Student: What is the target, and where does the antibody sit on it?

Tutor: It is the UPF0102 protein C7381_104130 from Tissierellia. The site spans an acid-rich helix, strands with exposed hydrophobic side chains, and nearby loops. All structures and outcomes here are computed, not measured.

Student: The target sequence is: MKSNNKIVGNLGEDMAAEYLEKHGYMIFKRNYRNRYGEVDIIAIKDEFLVFVEVKARKNRMFGNPQDAVDDEKIRHIVDVSDGFMREMNWSDITVRFDIVEIVFDENYINHIENAFYSYR

The starting Fv, numbered sequentially along each chain, is: VH: EVQLVQSGPEVKKPGASIKVSCRASGYISPSEIVTWVRQAPGQGLEWMGWINPRIGITNSAQKFQGRVTMTTDTSTSTAYMEVRSLRSDDTAVYYCARFSLVTVPTDDDDYWGQGTLVTVSS VL: DIVMTQSPLSLPVTLGQPASISCRSSRGPLYSSGRNNLNWFQQRPGQSPRRLIHNLSNRDSGVPDRFSGSGSRTDFTLKISRVEAEDVGVYYCMQQDYTDLTFGQGTKVEIK

Co-folded model of the target and the binder:
Amino acid sequence: MKSNNKIVGNLGEDMAAEYLEKHGYMIFKRNYRNRYGEVDIIAIKDEFLVFVEVKARKNRMFGNPQDAVDDEKIRHIVDVSDGFMREMNWSDITVRFDIVEIVFDENYINHIENAFYSYR
Amino acid sequence: EVQLVQSGPEVKKPGASIKVSCRASGYISPSEIVTWVRQAPGQGLEWMGWINPRIGITNSAQKFQGRVTMTTDTSTSTAYMEVRSLRSDDTAVYYCARFSLVTVPTDDDDYWGQGTLVTVSS
Amino acid sequence: DIVMTQSPLSLPVTLGQPASISCRSSRGPLYSSGRNNLNWFQQRPGQSPRRLIHNLSNRDSGVPDRFSGSGSRTDFTLKISRVEAEDVGVYYCMQQDYTDLTFGQGTKVEIK
């Protein structure tokens, strides 16, 4: 059986993708994985290729979704983005790293643009 | 009004390549992509790929990956689609089209070029 | 890969009568909400395609209200409430899987 955390995560990713599309984002891929890890959503907006981490939970009992993503996760997402660019043979594209926070019991969605930067 | 004008018909031999052009006139939303679709004689529509003219990012149907190159020249509002290593079964009318790919309702209409017949024969 | 299956492939119709075209997707909706980007295109003889319906049921500009789209999950329908002579042509459903597009085989509508 799926755990409640897995069910919440799956619904959160769907909601994030729909929210982004309603705000003019074109979803390119979901749940992309390479040797460096995975990223929940890859989207395109204007001149940006946007890598999105979705943070979803039922309520705030266990902390706020907007709490900082740890440095290890940041490194993995940045490395995933580099791998994706190489796989597509793309260069000279402006990359952006975003977070979408969701708290289901509050019907709360917050999209944080430029939530973190490449550490280089 | 928006119009898409494609290059004229061509006859090619197997192994050659073809580059079809698609020039837009009128206003084009910056978020619109250019989609390429082909139609073999007596057959249905087949999606080939798209290019986002603003960022230059492309996506192609698996069948065409490695054989198709899509580019744009924003200074002339022209998109290009090249098919390499042509075969006789690449004989088709090639269309360019512009429309939004979002899954939410939009006010945007689609626009299609007139089609470019490419005949591949010896 | 998504397969879009239309039926019928050939649809002879009588002027003034209704017509209905079915389209079935091999893949369910993209979202748990059931939302799907299903479109219908018309190609009149000798012409480029034209979109009639986007996002399941929304008519494009200038499309007569005799055309309507409906459906859910994997089963979709285009209806023409009263067929007119100008409706002759081939109709295609198309589903978007995020950025990948898939057309059905087409349904040829002709006046009998």
């Amino acid at each position: 059986m799926k755990s409640n955390n897995k069910i919440v995560g799956n619904l959160g990713e769907d909601m994030a993708a729909e929210y982004l599309e309603k705000h003019g984002y074109m979803i390119f891929k979901r749940n992309y994985r390479n040797r460096y890890g995975e990223v929940d959503i890859i989207a395109i907006k204007d001149e940006f290729l946007v890598f999105v981490e979705v943070k979803a939970r039922k309520n705030r009992m266990f902390g706020n979704p907007q709490d900082a993503v740890d440095d290890e996760k940041i490194r993995h997402i940045v490395d995933v983005s580099d791998g994706f660019m190489r796989e597509m043979n793309w260069s000279d594209i402006t990359v952006r790293f975003d977070i979408v926070e969701i708290v289901f019991d509050e019907n709360y969605i917050n999209h944080i643009e430029n939530a973190f930067y490449s550490y280089r | 009004e928006v119009q898409l004008v494609q290059s004229g018909p061509e006859v090619k031999k197997p192994g050659a390549s073809i580059k079809v052009s698609c020039r837009a006139s009128g206003y084009i939303s910056p978020s619109e992509i250019v989609t390429w679709v082909r139609q073999a004689p007596g057959q249905g529509l087949e999606w080939m790929g798209w290019i986002n003219p603003r960022i230059g990012i492309t996506n192609s149907a698996q069948k065409f990956q490695g054989r198709v190159t899509m580019t744009t020249d924003t200074s002339t509002s022209t998109a290009y689609m090249e098919v390499r290593s042509l075969r006789s079964d690449d004989t088709a009318v090639y269309y360019c089209a512009r429309f939004s790919l979002v899954t939410v309702p939009t006010d945007d209409d689609d626009y299609w070029g007139q089609g470019t017949l490419v005949t591949v024969s010896s | 890969d998504i397969v879009m299956t239309q039926s019928p492939l050939s649809l002879p119709v009588t002027l003034g009568q209704p017509a209905s075209i079915s389209c079935r997707s091999s893949r369910g909706p993209l979202y748990s909400s059931g939302r799907n980007n299903l479109n219908w295109f018309q190609q009149r003889p000798g012409q480029s395609p034209r979109r009639l319906i986007h996002n399941l049921s929304n008519r494009d500009s200038g499309v007569p209200d005799r055309f309507s789209g409906s459906g859910s999950r994997t089963d979709f329908t285009l209806k023409i409430s009263r067929v007119e002579a100008e409706d002759v042509g081939v109709y295609y459903c198309m589903q978007q899987d995020y950025t990948d597009l898939t057309f059905g085989q087409g349904t040829k509508v002709e006046i009998k």

I'll label binder residues VH or VL and leave the target's unprefixed. VL Tyr98 packs against Ile27 and Arg30 and hydrogen-bonds to Arg30. Would VL Y98E make the modelled complex more or less stable?

Tutor: Far less stable, with no reliable pose. Glutamate could pair with arginine, but the ring's packing probably matters more.

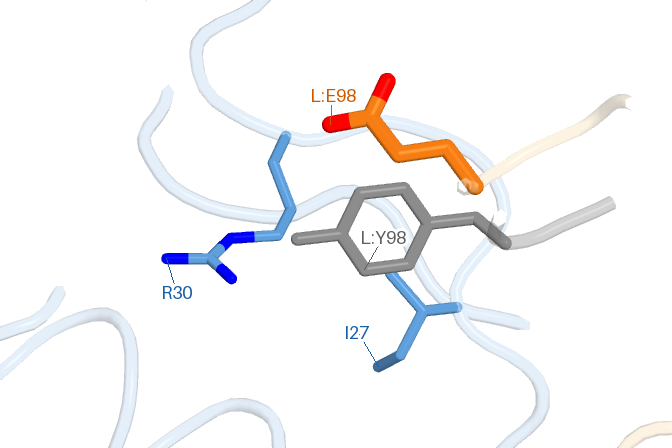
VL Y98E beside Ile27 and Arg30, with the old side chain gray, the new one orange and target residues blue. Only one of the repeated predictions is pictured each time, with dashes for its possible hydrogen bonds; the text counts only contacts that most of the models share.

Student: VH Arg54 forms salt bridges with Asp46 and Glu47, VH Ile57 nestles against Ile44, Trp90 and Ile93, and VH Val104 touches Lys22. What is the expected affinity change for VH R54N/I57Y/V104D?

Tutor: A large decrease, and no dependable placement. Lost charge pairing or a crowded hydrophobic patch could explain it, but the replacements aren't separated.

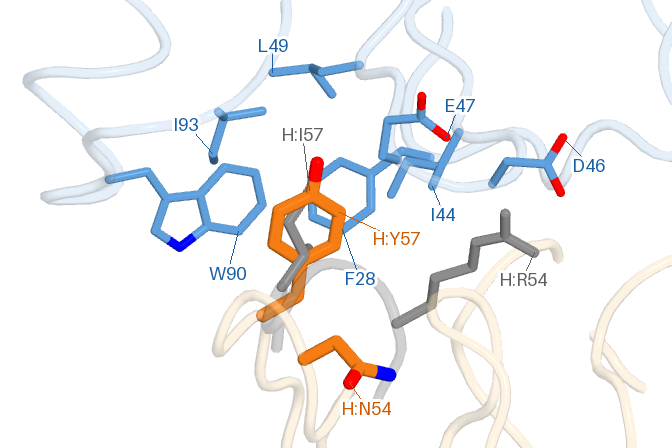
VH R54N and I57Y near Ile44, Asp46, Glu47, Trp90 and Ile93.

Student: VL Ser33 hydrogen-bonds to Glu18. Where does VL S33R land relative to the parent sequence?

Tutor: Far below it in the prediction, without a trustworthy pose. The charge suits this acidic helix, so length may be the problem.

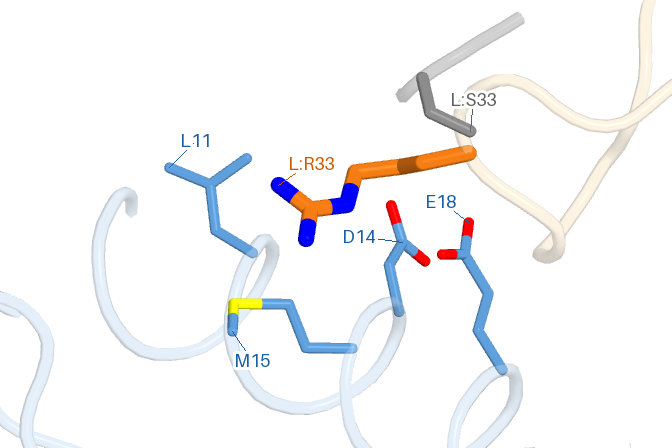
VL S33R overlaid on the parent's pose, near Asp14 and Glu18.

Student: VH Asp110 has no lasting target contact, VL Leu30 grazes Asp14 and Arg30, and VL Tyr98 lies against Ile27 and Arg30. Is VH D110V with VL L30S/Y98E predicted to bind more or less avidly?

Tutor: Much less avidly, with no settled pose. Y98E does that alone, so we learn little about its companions.

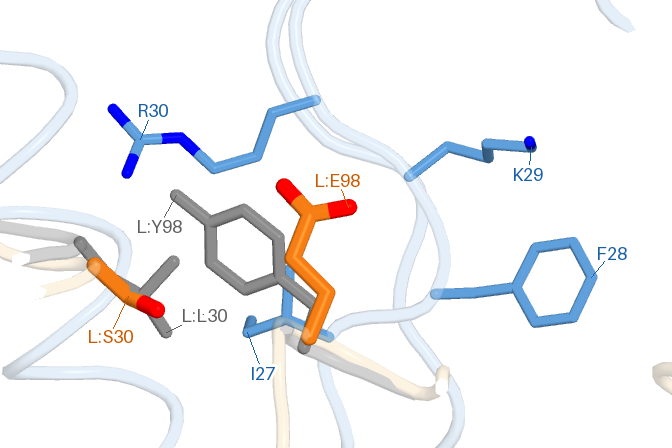
VL L30S and Y98E with Ile27, Phe28, Lys29 and Arg30.

Student: VH Thr103 only brushes Glu21. Is VH T103L likely to hurt the interaction?

Tutor: No, it should help, and this variant becomes the parent sequence. Leucine packs against Glu21, probably because it reaches the carbon atoms of that side chain. Even a charged residue offers some nonpolar surface.

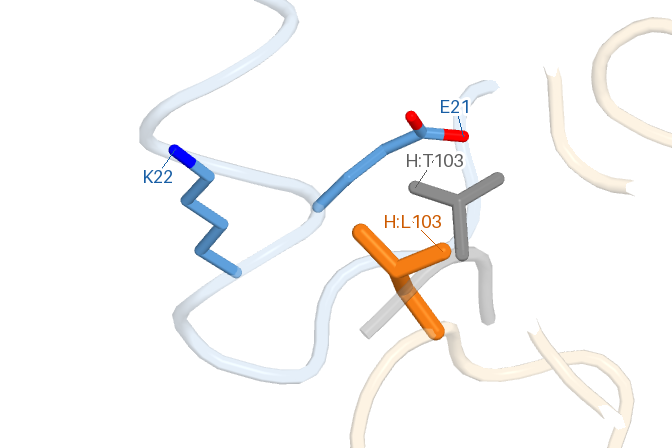
VH T103L near Glu21 and Lys22, with the old binder overlaid on the new pose.

Student: VH Thr58 skims Phe28 and Trp90, VL Arg35 now pairs with Glu18 and Glu21, and VL Tyr98 keeps its contacts. How would VH T58S with VL R35K/Y98E affect stability?

Tutor: The complex is predicted to be far less stable, its arrangement uncertain. The first two replacements are conservative, but Y98E masks whatever they do.

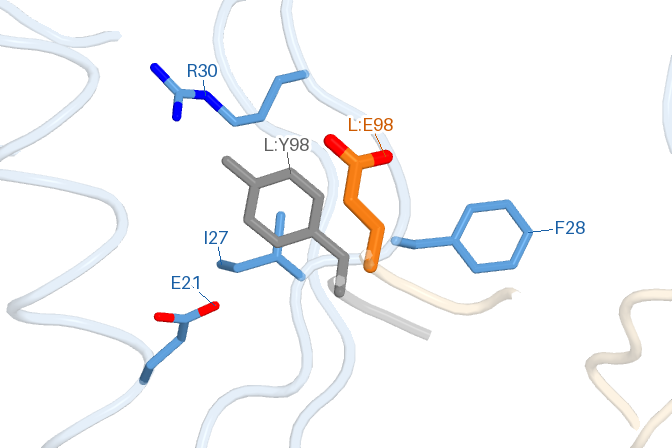
VL Y98E amid Glu21, Ile27, Phe28 and Arg30.

Student: VH Ile55 rests on Glu47. VL Tyr31 covers Asp14, Ala17, Glu18 and Glu21, hydrogen-bonding to the last, and VL Arg35 bridges both glutamates. What affinity change is expected for VH I55L with VL Y31H/R35N?

Tutor: A steep decrease, with no credible pose. A smaller ring and a lost positive charge plausibly loosen the hold on the helix, though no single replacement can be blamed.

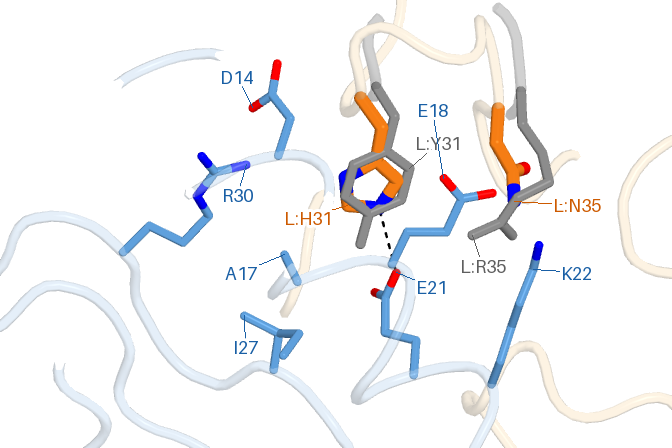
VL Y31H and R35N facing Asp14, Ala17, Glu18 and Glu21.

Student: VH Ile57 sits among Ile44, Trp90 and Ile93. Where does VH I57T land?

Tutor: Far below the parent sequence, and the prediction cannot place it reliably. Threonine keeps the branching but is smaller and polar, which probably suits this greasy patch poorly.

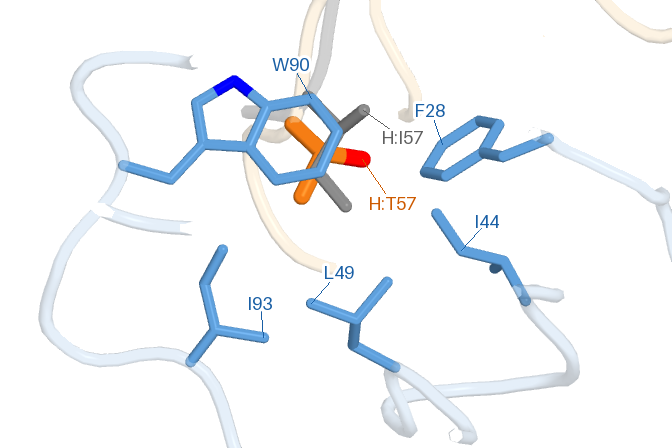
VH I57T among Phe28, Ile44, Trp90 and Ile93.

Student: VH Leu101 leans on Met26. Should VH L101A bind more or less avidly?

Tutor: Much less avidly, by prediction. Alanine makes no steady target contact, and VL Tyr31 stops packing on Asp14. Leucine may both cover Met26 and help position the neighbouring loops.

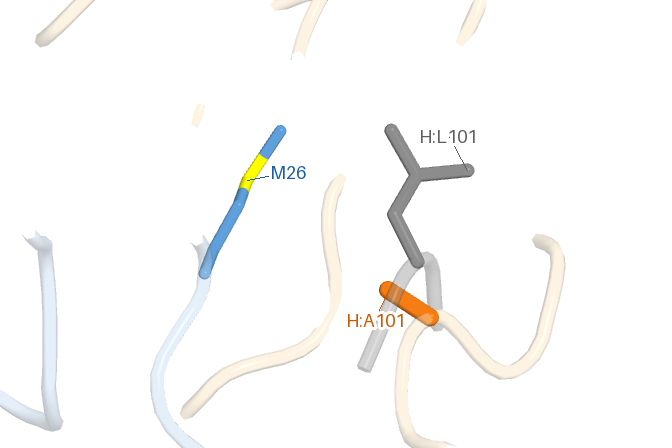
VH L101A opposite Met26.

Student: VH Asn52 just reaches Ile44, VH Val104 now only grazes Glu21 and Lys22, and VH Asp109 has no stable contact. Is VH N52Y/V104G/D109R likely to hurt?

Tutor: No, it is expected to help, and all three replacements enter the parent sequence. VH Tyr52 packs against Met26, Ile44 and Asp46 and hydrogen-bonds to the Asp46 backbone, while VH Val102 gains contact with Met26. Neither the glycine nor the arginine steadily touches the target. Tyrosine suits this mix of nonpolar and polar surface, but the credit belongs to the set.

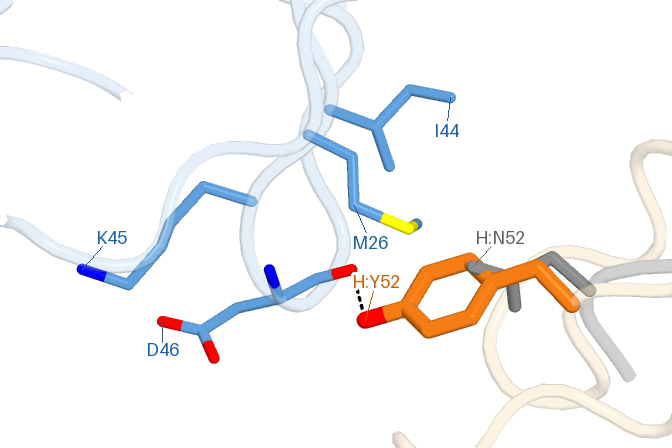
VH N52Y beside Met26, Ile44, Lys45 and Asp46.

Student: VL Ser33 still hydrogen-bonds to Glu18. Would VL S33R make this parent's complex more or less stable?

Tutor: Less stable in the model. This time arginine packs against Glu18 and forms a salt bridge with it. Those contacts don't explain the loss, but both tests suggest serine fits better.

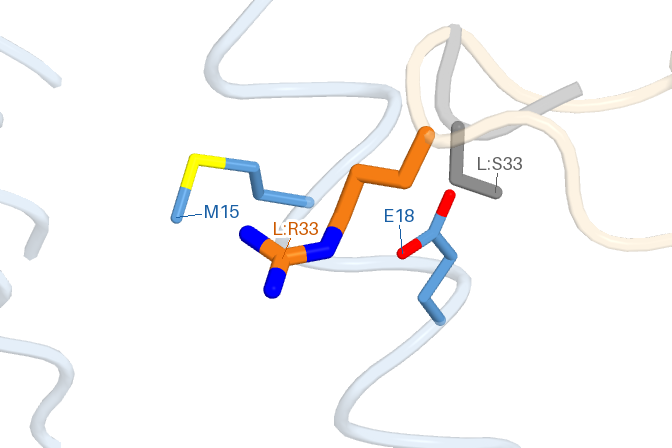
VL S33R near Met15 and Glu18.

Student: VH Ile55 packs against Glu47. What is the expected affinity change for VH I55Y?

Tutor: A large decrease. Tyrosine contacts Glu47 and Ile93 and hydrogen-bonds to the Glu47 backbone, and some contacts appear elsewhere. However, VH Tyr52 and VH Arg54 lose their packing on Asp46, and that salt bridge goes too. The bulky ring seems to disturb its neighbours at a greater cost than it repays.

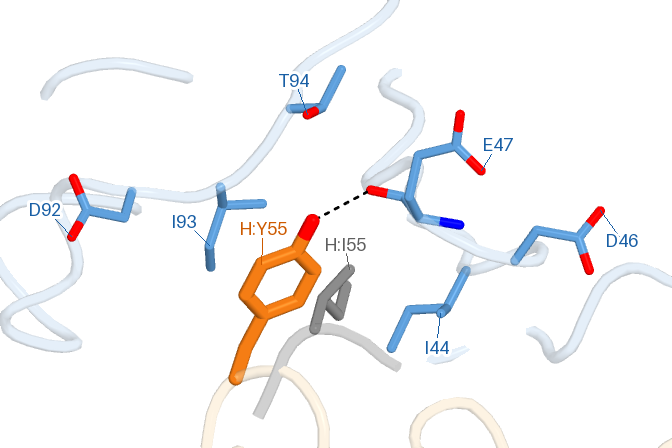
VH I55Y near Asp46, Glu47 and Ile93.

Student: VH Ile57 occupies the Trp90 patch, VL Tyr31 lies along the helix, and VL Tyr98 holds Ile27 and Arg30. Where does VH I57T with VL Y31S/Y98D land?

Tutor: Far below the parent sequence, with no convincing modelled pose. I57T was already damaging alone, and removing two rings probably compounds it.

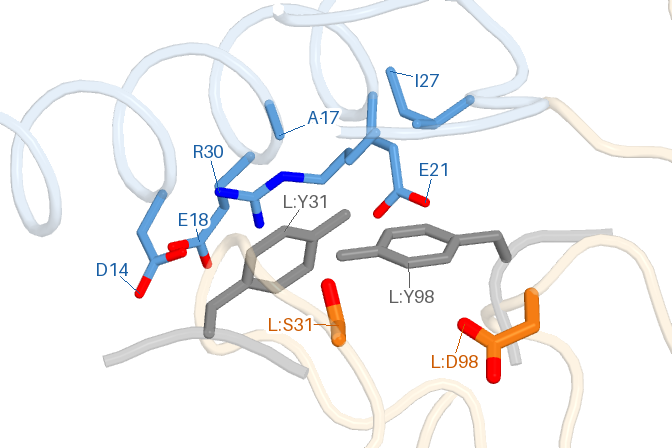
VL Y31S and Y98D overlaid on the parent's pose, near Asp14, Glu18, Glu21, Ile27 and Arg30.

Student: VL Gln96 makes no persistent target contact. Is VL Q96R predicted to bind more or less avidly?

Tutor: About equally, so the parent sequence stays. Arginine forms a salt bridge with Glu21 and VL Arg35 gains Lys22, while VH Val102 loses Gly24. These may cancel, and an exposed salt bridge often adds little because both partners must shed water.

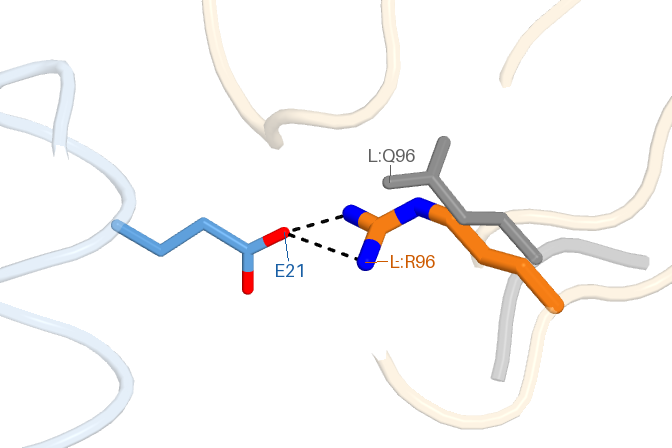
VL Q96R with Glu21.

Student: VH Leu103 packs on Glu21, VL Ser33 bonds to Glu18, and VL Tyr98 engages Ile27 and Arg30. Is VH L103T with VL S33A/Y98D likely to hurt?

Tutor: Yes, the prediction is worse. Threonine only skims Glu21, alanine Asp14, and aspartate Lys29. Packing also disappears between VH Tyr52 and Asp46, VH Asn59 and Phe28, and VL Tyr31 and Ala17. Undoing the helpful leucine probably contributes, though the shares are unknown.

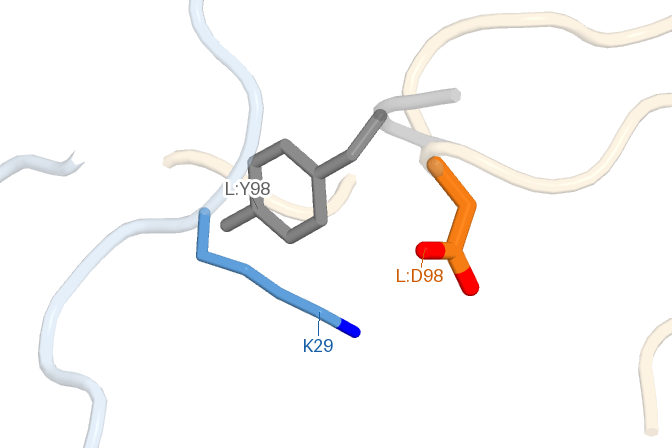
VL Y98D near Lys29, with the old binder overlaid on the new pose.

Student: Which design is best overall?

Tutor: The one carrying VH N52Y/T103L/V104G/D109R, with VL unchanged. It is predicted to be far better than the start, with moderate confidence in its interface.

Its sequence is: VH: EVQLVQSGPEVKKPGASIKVSCRASGYISPSEIVTWVRQAPGQGLEWMGWIYPRIGITNSAQKFQGRVTMTTDTSTSTAYMEVRSLRSDDTAVYYCARFSLVLGPTDDRDYWGQGTLVTVSS VL: DIVMTQSPLSLPVTLGQPASISCRSSRGPLYSSGRNNLNWFQQRPGQSPRRLIHNLSNRDSGVPDRFSGSGSRTDFTLKISRVEAEDVGVYYCMQQDYTDLTFGQGTKVEIK

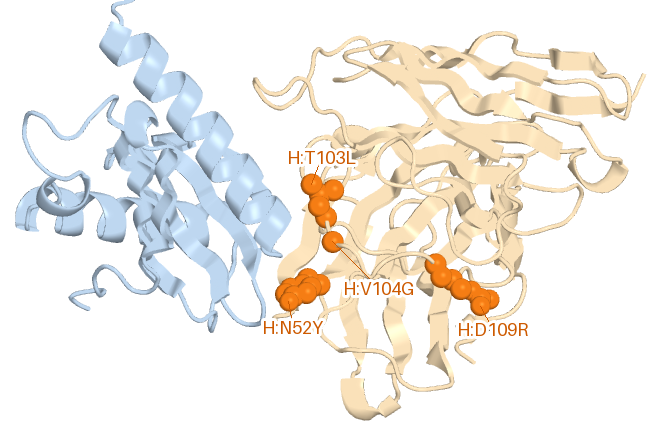
The final complex, with the target pale blue, the binder pale orange and side chains that differ from the start as orange spheres.

Student: So what does this target want from a binder?

Tutor: The predictions favor hydrophobic cover for the strands and the adjoining patch: isoleucine at VH 57 against Ile44, Trp90 and Ile93, leucine at VH 101 near Met26, and tyrosine at VL 98 against Ile27 and Arg30. At the Asp46 loop, they favor a compact isoleucine at VH 55 beside VH Tyr52 and VH Arg54. Along the helix, they favor leucine at VH 103 and serine at VL 33, with VL Tyr31 and VL Arg35 retained. Support for VH Tyr52, VH Arg54, VL Tyr31 and VL Arg35 comes only from contacts and combined replacements.

They argue against an acid at VL 98, threonine at VH 57, alanine at VH 101, tyrosine at VH 55 and arginine at VL 33. Despite the target's acidic surface, adding a salt bridge brings no predicted gain by itself.